Side-chain requirements of a nanobody directed at a bacterial NIPSNAP family protein

The surface covered by the nanobody comprised a strand of a bacterial NIPSNAP family protein, the proline-containing loop leading into it, and nearby helical segments rich in charged residues. None of the binders described here was made or assayed, and all structures and binding effects are predictions.

Target sequence: MTAMSERIFELRTYVTNPGKLAALHRRFREHTLGLFERHGMEVVGFFTPTEGPDAERTLIYLLAFPDRATADQAWQNFRTDPDWIKAKDESEVDGPLMERIESQFLDPTDYSPVR

Starting nanobody: QVQLVESGGGLVQAGGSLRLSCAASGFSISPYELRWYRQAPGKEREWVAAINAGGDKTYYADSVKGRFTISRDNAKNTVYLQMNSLKPEDTAVYYCNVIRYDPRNRDDTYWGQGTQVTVSA

Modelled complex:
Amino acid sequence: MTAMSERIFELRTYVTNPGKLAALHRRFREHTLGLFERHGMEVVGFFTPTEGPDAERTLIYLLAFPDRATADQAWQNFRTDPDWIKAKDESEVDGPLMERIESQFLDPTDYSPVR
Amino acid sequence: QVQLVESGGGLVQAGGSLRLSCAASGFSISPYELRWYRQAPGKEREWVAAINAGGDKTYYADSVKGRFTISRDNAKNTVYLQMNSLKPEDTAVYYCNVIRYDPRNRDDTYWGQGTQVTVSA
């Protein structure tokens, strides 16, 4: 039997189309954070790279979930929420914000201060 | 298996036209926004056009507005790029692209293999 109540984490990397990072930040501030809260999607942190070729168009963030099934259901609920669909459409009147999205599910190590 | 396969590229004289197709398999394009990108040799890949899931909103990079038209046919599971008034600077490999939201899979960015468009002066 392994450790009980260990959370699973999801590291997400958003790389925008050129010139779209400010709009992505605005969508997060004005809509996405509230929608994450509505759907039980706990945010651990939001970051931008200090350096690198895509630093000026990259947002990295970490979510926490009780388990993978909960994460999958939360994303389903989020993606079908009419308020999300409206916010996405409005933010993209001048074209899509995102060029690519990467995602990785993670287990915390036993020495991680975030567990 | 999820695949995107571009076709319709080729050699064309400046001022000419080409129609690119991107056929999807292994998933339905219906719920997804679809995009075209291009990459010229030695340059970064750049966004060209997008069409929303409903097909009623289309978007274009400034460099192609008025010359290129994106469209979709969900029944054929295919997205198109009509390219008119082609210029030598349109020479590139063209890729279609989707960010696929599957609640049972990761959010992933999918790219086709690309189709070469060459516009001679």

Residues are numbered sequentially along each chain, without an antibody numbering scheme. In the starting model, the binder's CDR1, CDR2 and framework gathered around the target loop at Gly95 and Pro96, while CDR3 lay along the target strand from Arg100 to Ser103. Each candidate carried a substitution in the binder and was compared with the current lead, initially the starting design.

(1) Introducing Ile99Val gave looser predicted binding. In CDR3, the isoleucine had rested against target Met98, Arg100 and Ile101, whereas valine reached only Ile101. The missing methylene group probably left this site underfilled.

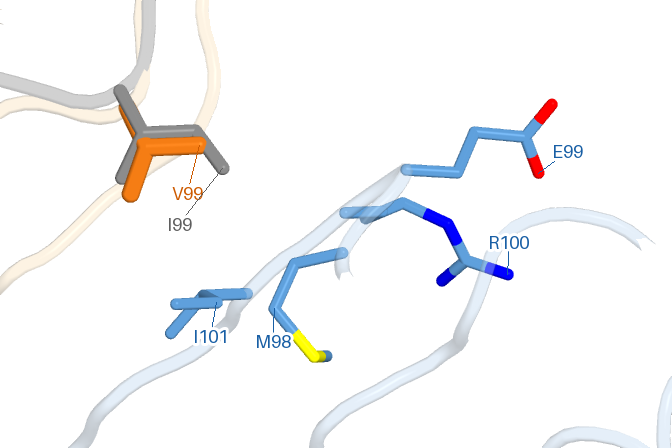
Ile99Val beside target Met98, Arg100 and Ile101, with the old side chain in gray, the new one in orange and target residues in blue. Throughout, dashed lines are the polar contacts of just the one model drawn; a bond that most other predictions lack is treated as absent in the text.

(2) In the Arg106Gln variant, predicted recognition of the target was essentially intact, and the lead was unchanged. This CDR3 arginine had lain against target Ser103 and Gln104 and hydrogen-bonded to the Ser103 backbone. Glutamine merely grazed target Arg68 and Ser103, suggesting that the original contacts contributed little.

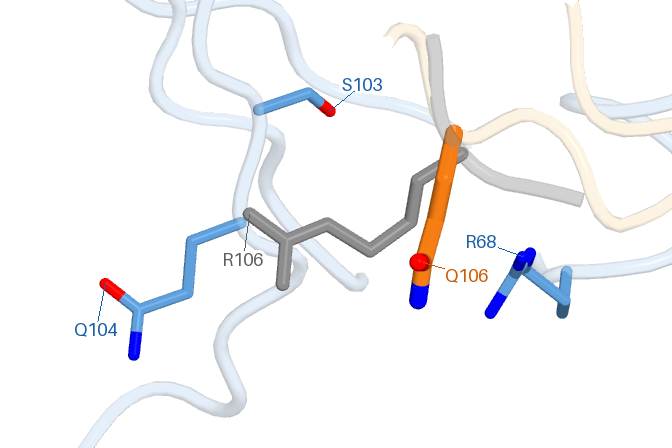
Arg106Gln with target Arg68, Ser103 and Gln104.

(3) With Thr109Val, the nanobody became a weaker binder in the model. Valine preserved the packing of this CDR3 position against target Arg100 but lost the hydrogen bond to the backbone of target Ile101. Because the two side chains are similar in shape, the threonine hydroxyl was the likely difference.

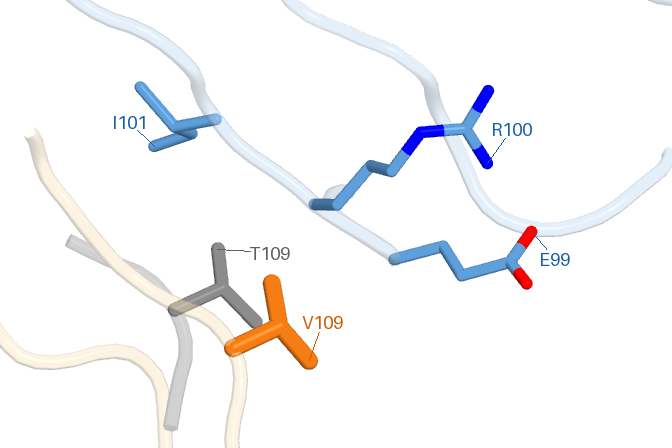
Thr109Val with target Glu99, Arg100 and Ile101.

(4) Introducing Ile99Asp loosened predicted binding severely. Aspartate retained only marginal contact with target Ile101, and the binder's Arg35 lost its hydrogen bond to the target Met98 backbone. A short, charged group was presumably costly to bury where a hydrocarbon side chain had fitted.

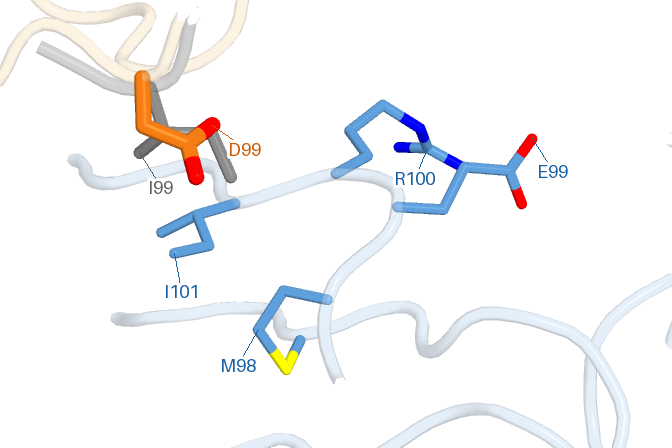
Ile99Asp with target Met98, Arg100 and Ile101.

(5) In the Thr109Lys variant, computed recognition was far poorer. No reliable binding arrangement emerged, so the new contacts could not be assessed. Lysine may have been too long for the threonine site, and its charge would have been unwelcome beside target Arg100.

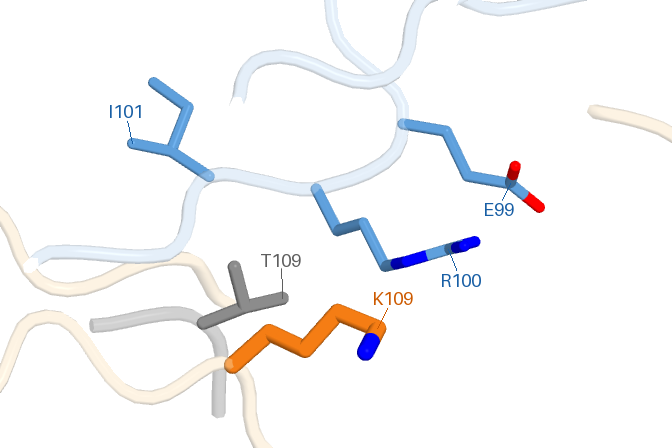
Thr109Lys with target Glu99, Arg100 and Ile101.

(6) Arg35Leu left the nanobody a weaker predicted binder. Leucine at this CDR1 position still touched target Pro96 but could not reproduce the arginine's hydrogen bond to the target Met98 backbone. The binder's Ala50 also drew away from Pro96, suggesting that the bond had helped to seat the target loop.

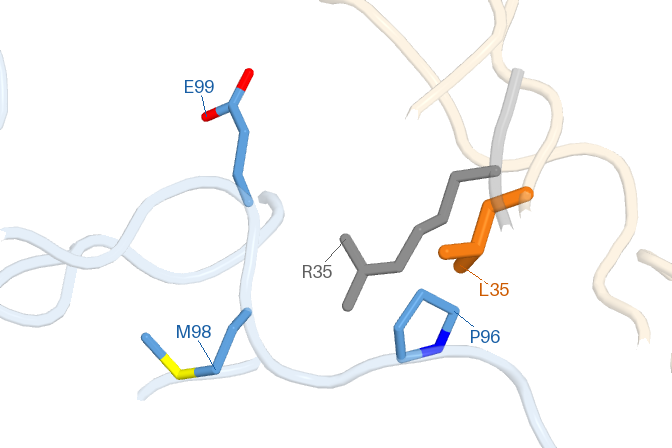
Arg35Leu with target Pro96, Met98 and Glu99.

(7) Introducing Thr109Phe gave much looser predicted binding. The model could not place the nanobody with confidence. An aromatic ring has no hydroxyl to offer the target Ile101 backbone and was probably too bulky to lie against the strand.

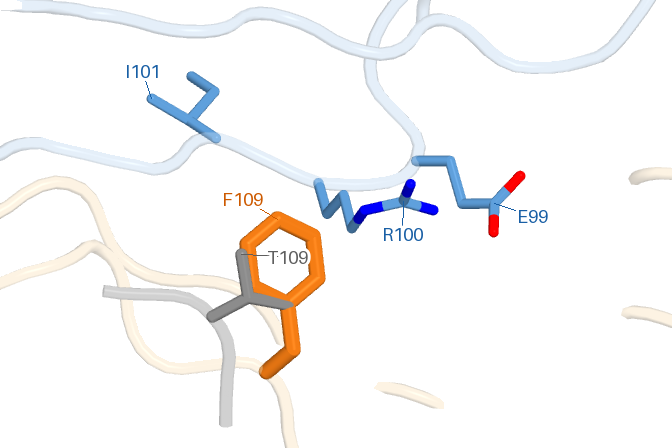
Thr109Phe with target Glu99, Arg100 and Ile101.

(8) In the Thr109Gly variant, modelled recognition was poorer. Glycine gave up both the packing on target Arg100 and the hydrogen bond, keeping only a faint contact with target Ile101. Removing the side chain cost less than enlarging it, consistent with a cramped site that rewarded a small hydrogen-bond donor.

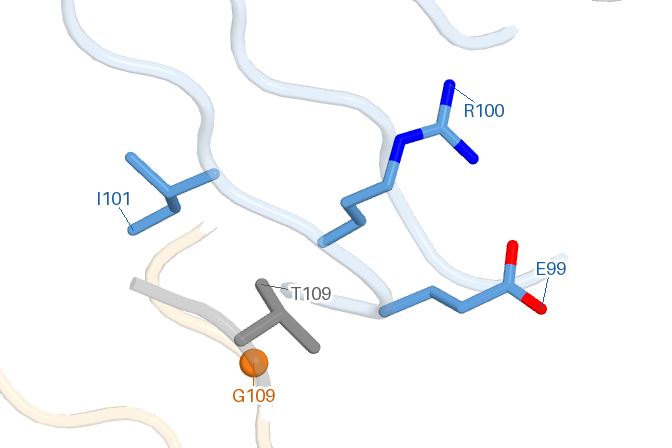
Thr109Gly with target Arg100 and Ile101.

(9) With Ile99Trp, the nanobody was predicted to be a far weaker binder. No dependable complex was obtained. Although hydrophobic, the indole ring probably exceeded the space that isoleucine had occupied against target Met98, Arg100 and Ile101.

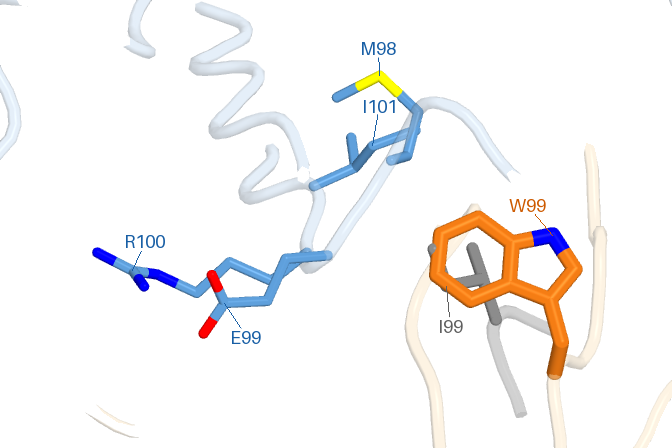
Ile99Trp with target Met98, Arg100 and Ile101.

(10) Introducing Asp102Leu left predicted binding steady, and the substitution was not retained. This CDR3 aspartate had made no persistent contact with the target, and leucine only brushed target Arg79. The position appeared too peripheral for added hydrophobic surface to help.

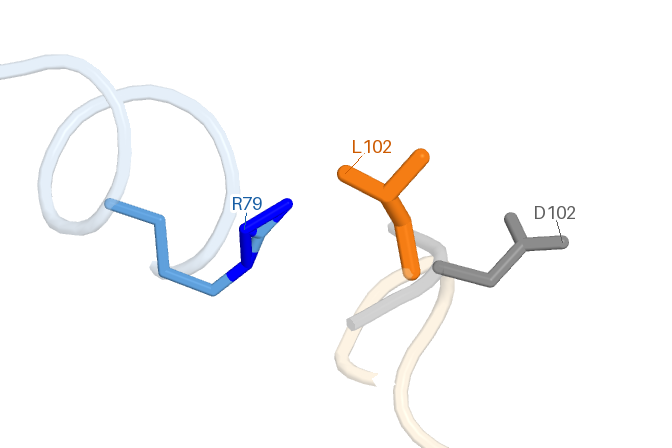
Asp102Leu near target Arg79.

(11) In the Asp107Val variant, predicted recognition was better, and this candidate became the current lead. The CDR3 aspartate had formed salt bridges with target Arg12 and Arg79, whereas valine packed against target Ile101 and Ser103. Elsewhere in CDR3, Asn97 gained a hydrogen bond to the target Glu99 backbone, the Arg104 backbone bonded to target Arg68, and Asn105 met target Asp72. Salt bridges must repay the cost of stripping water from their charges, and here a branched nonpolar side chain, well suited to a strand, apparently offered more.

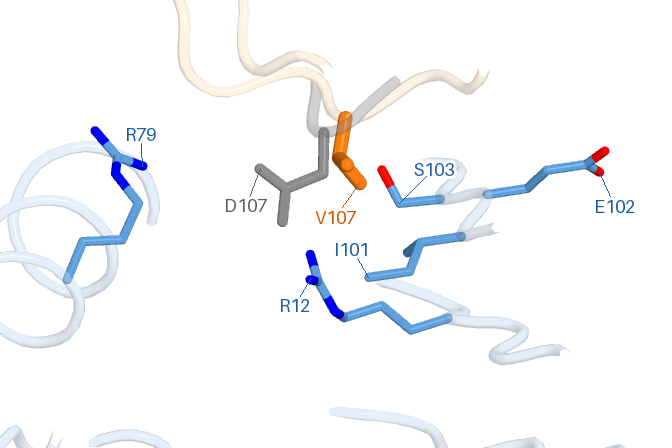
Asp107Val with target Arg12, Arg79, Ile101 and Ser103.

(12) Adding Tyr101Gln to the new lead produced a weaker predicted binder. Glutamine still lay against target Arg79, as the CDR3 tyrosine had, but the binder's Asn105 lost its hydrogen bond to Arg79 and its packing on target Asp72. The broad ring may have been a better partner for arginine and a firmer support for the loop.

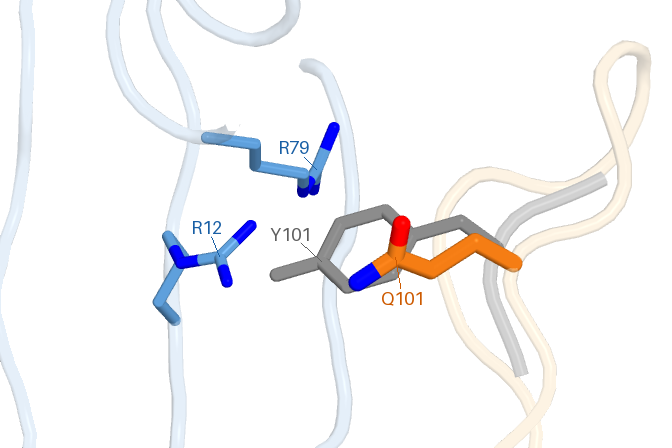
Tyr101Gln with target Arg12 and Arg79.

(13) Introducing Arg104His left computed binding about the same, so the lead stood. Both residues hydrogen-bonded to target Arg68 through their own backbone, which probably explained why the identity of this CDR3 side chain mattered little.

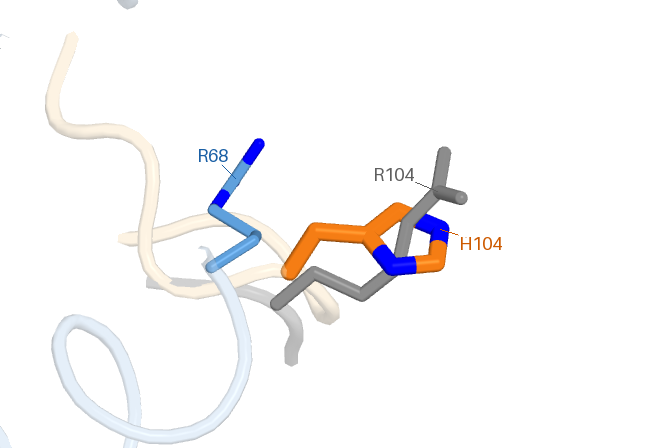
Arg104His with target Arg68.

(14) In the Arg35His variant, predicted recognition was far poorer. Like leucine, histidine kept contact with target Pro96 but lost the bond to the target Met98 backbone, probably for lack of reach. The binder's Ala50 and Tyr59 lost packing on the target loop, and a salt bridge between its Glu33 and target Lys88 did not compensate.

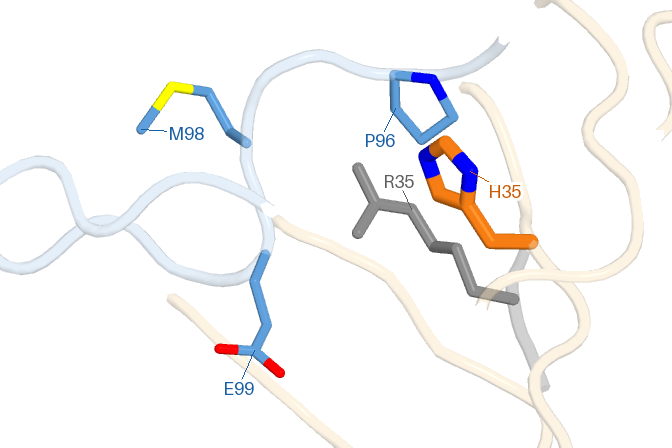
Arg35His with target Pro96, Met98 and Glu99.

(15) With Ile99Tyr, the nanobody ended up a much weaker binder in the model. As with tryptophan, its placement was uncertain. Together, the variants at this position suggested that the site on target Met98, Arg100 and Ile101 required an aliphatic side chain of closely matched size.

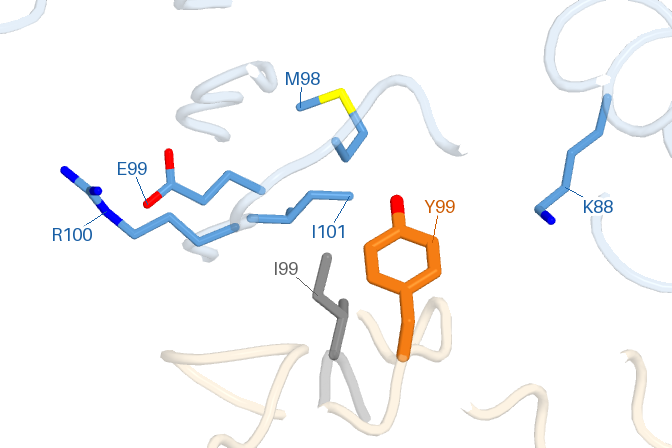
Ile99Tyr with target Lys88, Met98, Arg100 and Ile101.

(16) Introducing Asn105Asp gave looser predicted binding. The CDR3 asparagine had packed on target Asp72 and hydrogen-bonded to both its backbone and target Arg79, whereas aspartate only skimmed target Arg68. Replacing the amide with a carboxylate removed a hydrogen-bond donor and probably introduced repulsion from Asp72.

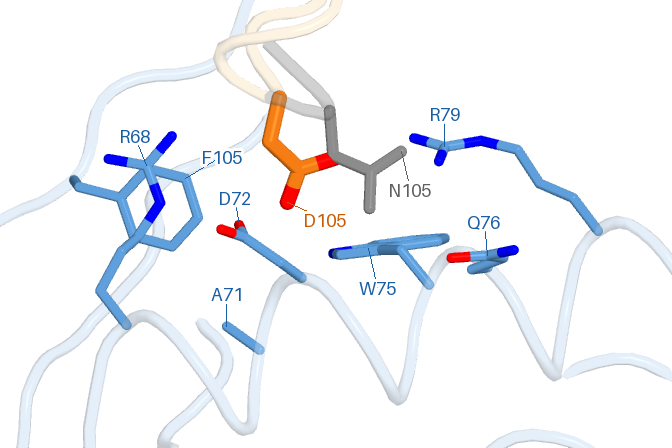
Asn105Asp with target Arg68, Asp72 and Arg79.

(17) In the Arg100Ala variant, computed recognition was better, and the substitution joined Asp107Val in the current lead. Neither residue at this CDR3 position made lasting contact with the target. The binder's Tyr101 gained a hydrogen bond to target Arg79, while its Asn97 and Asn105 lost bonds to target Glu99 and Arg79, respectively. These changes did not clearly explain the gain, which may have arisen indirectly through loop shape or charge.

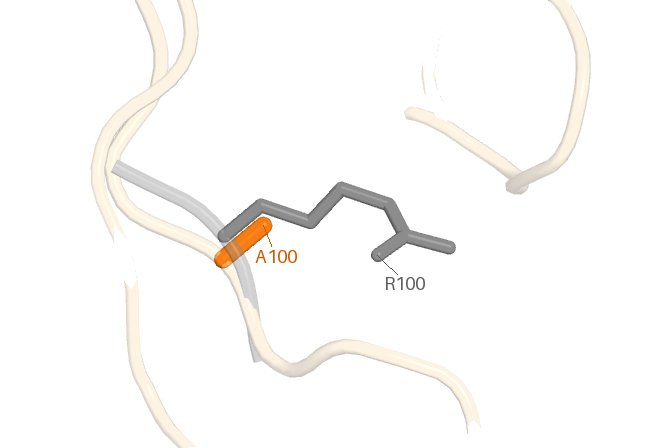
Arg100Ala, with no target residue close enough to be drawn.

(18) With Asp108Thr, the nanobody became a stronger predicted binder, and this candidate took over as the current lead. The CDR3 aspartate had scarcely reached target Ile101 and Glu102, whereas threonine hydrogen-bonded to Glu102. The backbone of the binder's Thr109 also bonded to Glu102, and its Asn97 regained the bond to the target Glu99 backbone. A neutral donor had plausibly turned repulsion between like charges into attraction.

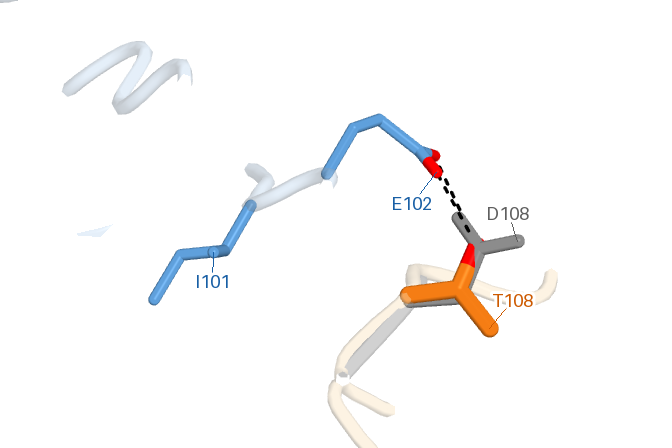
Asp108Thr with target Ile101 and Glu102.

The best design overall carried Arg100Ala + Asp107Val + Asp108Thr. It was predicted to bind far better than the starting nanobody, with a confidently modelled interface.

Final nanobody: QVQLVESGGGLVQAGGSLRLSCAASGFSISPYELRWYRQAPGKEREWVAAINAGGDKTYYADSVKGRFTISRDNAKNTVYLQMNSLKPEDTAVYYCNVIAYDPRNRVTTYWGQGTQVTVSA

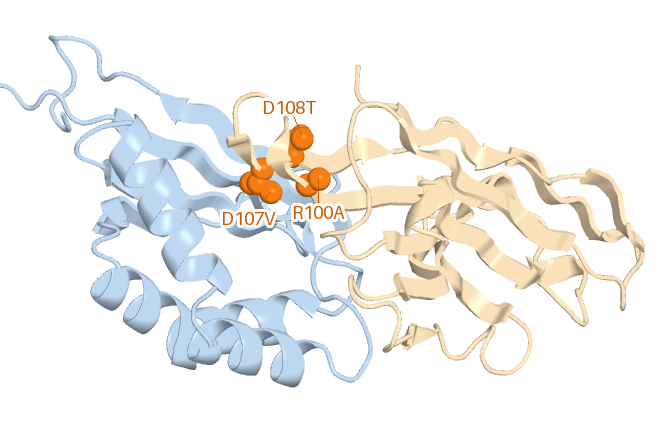
The final complex, with the target in pale blue, the binder in pale orange and the side chains that differ from the start as orange spheres.

The predictions favored a binder whose CDR3 fitted closely along the target strand, with Val107 and Thr109 pairing backbone to backbone with target Ser103 and Ile101. Along this stretch, they favored isoleucine at binder position 99, a branched nonpolar residue at 107, a neutral hydrogen-bond donor at 108 facing target Glu102, and the small hydroxyl-bearing threonine at 109. On either side, they favored the long donor Arg35 for the target Met98 backbone, the aromatic Tyr101 against target Arg79, and the neutral amide Asn105 beside target Asp72. Alanine was preferred to arginine at binder position 100, while positions 102, 104 and 106 each tolerated the replacement examined. The changes to avoid, according to the models, were bulky side chains at 99 or 109, a smaller or charged residue at 99, loss of the hydrogen bonds from 35 or 109, and carboxylates facing target Asp72 or Glu102.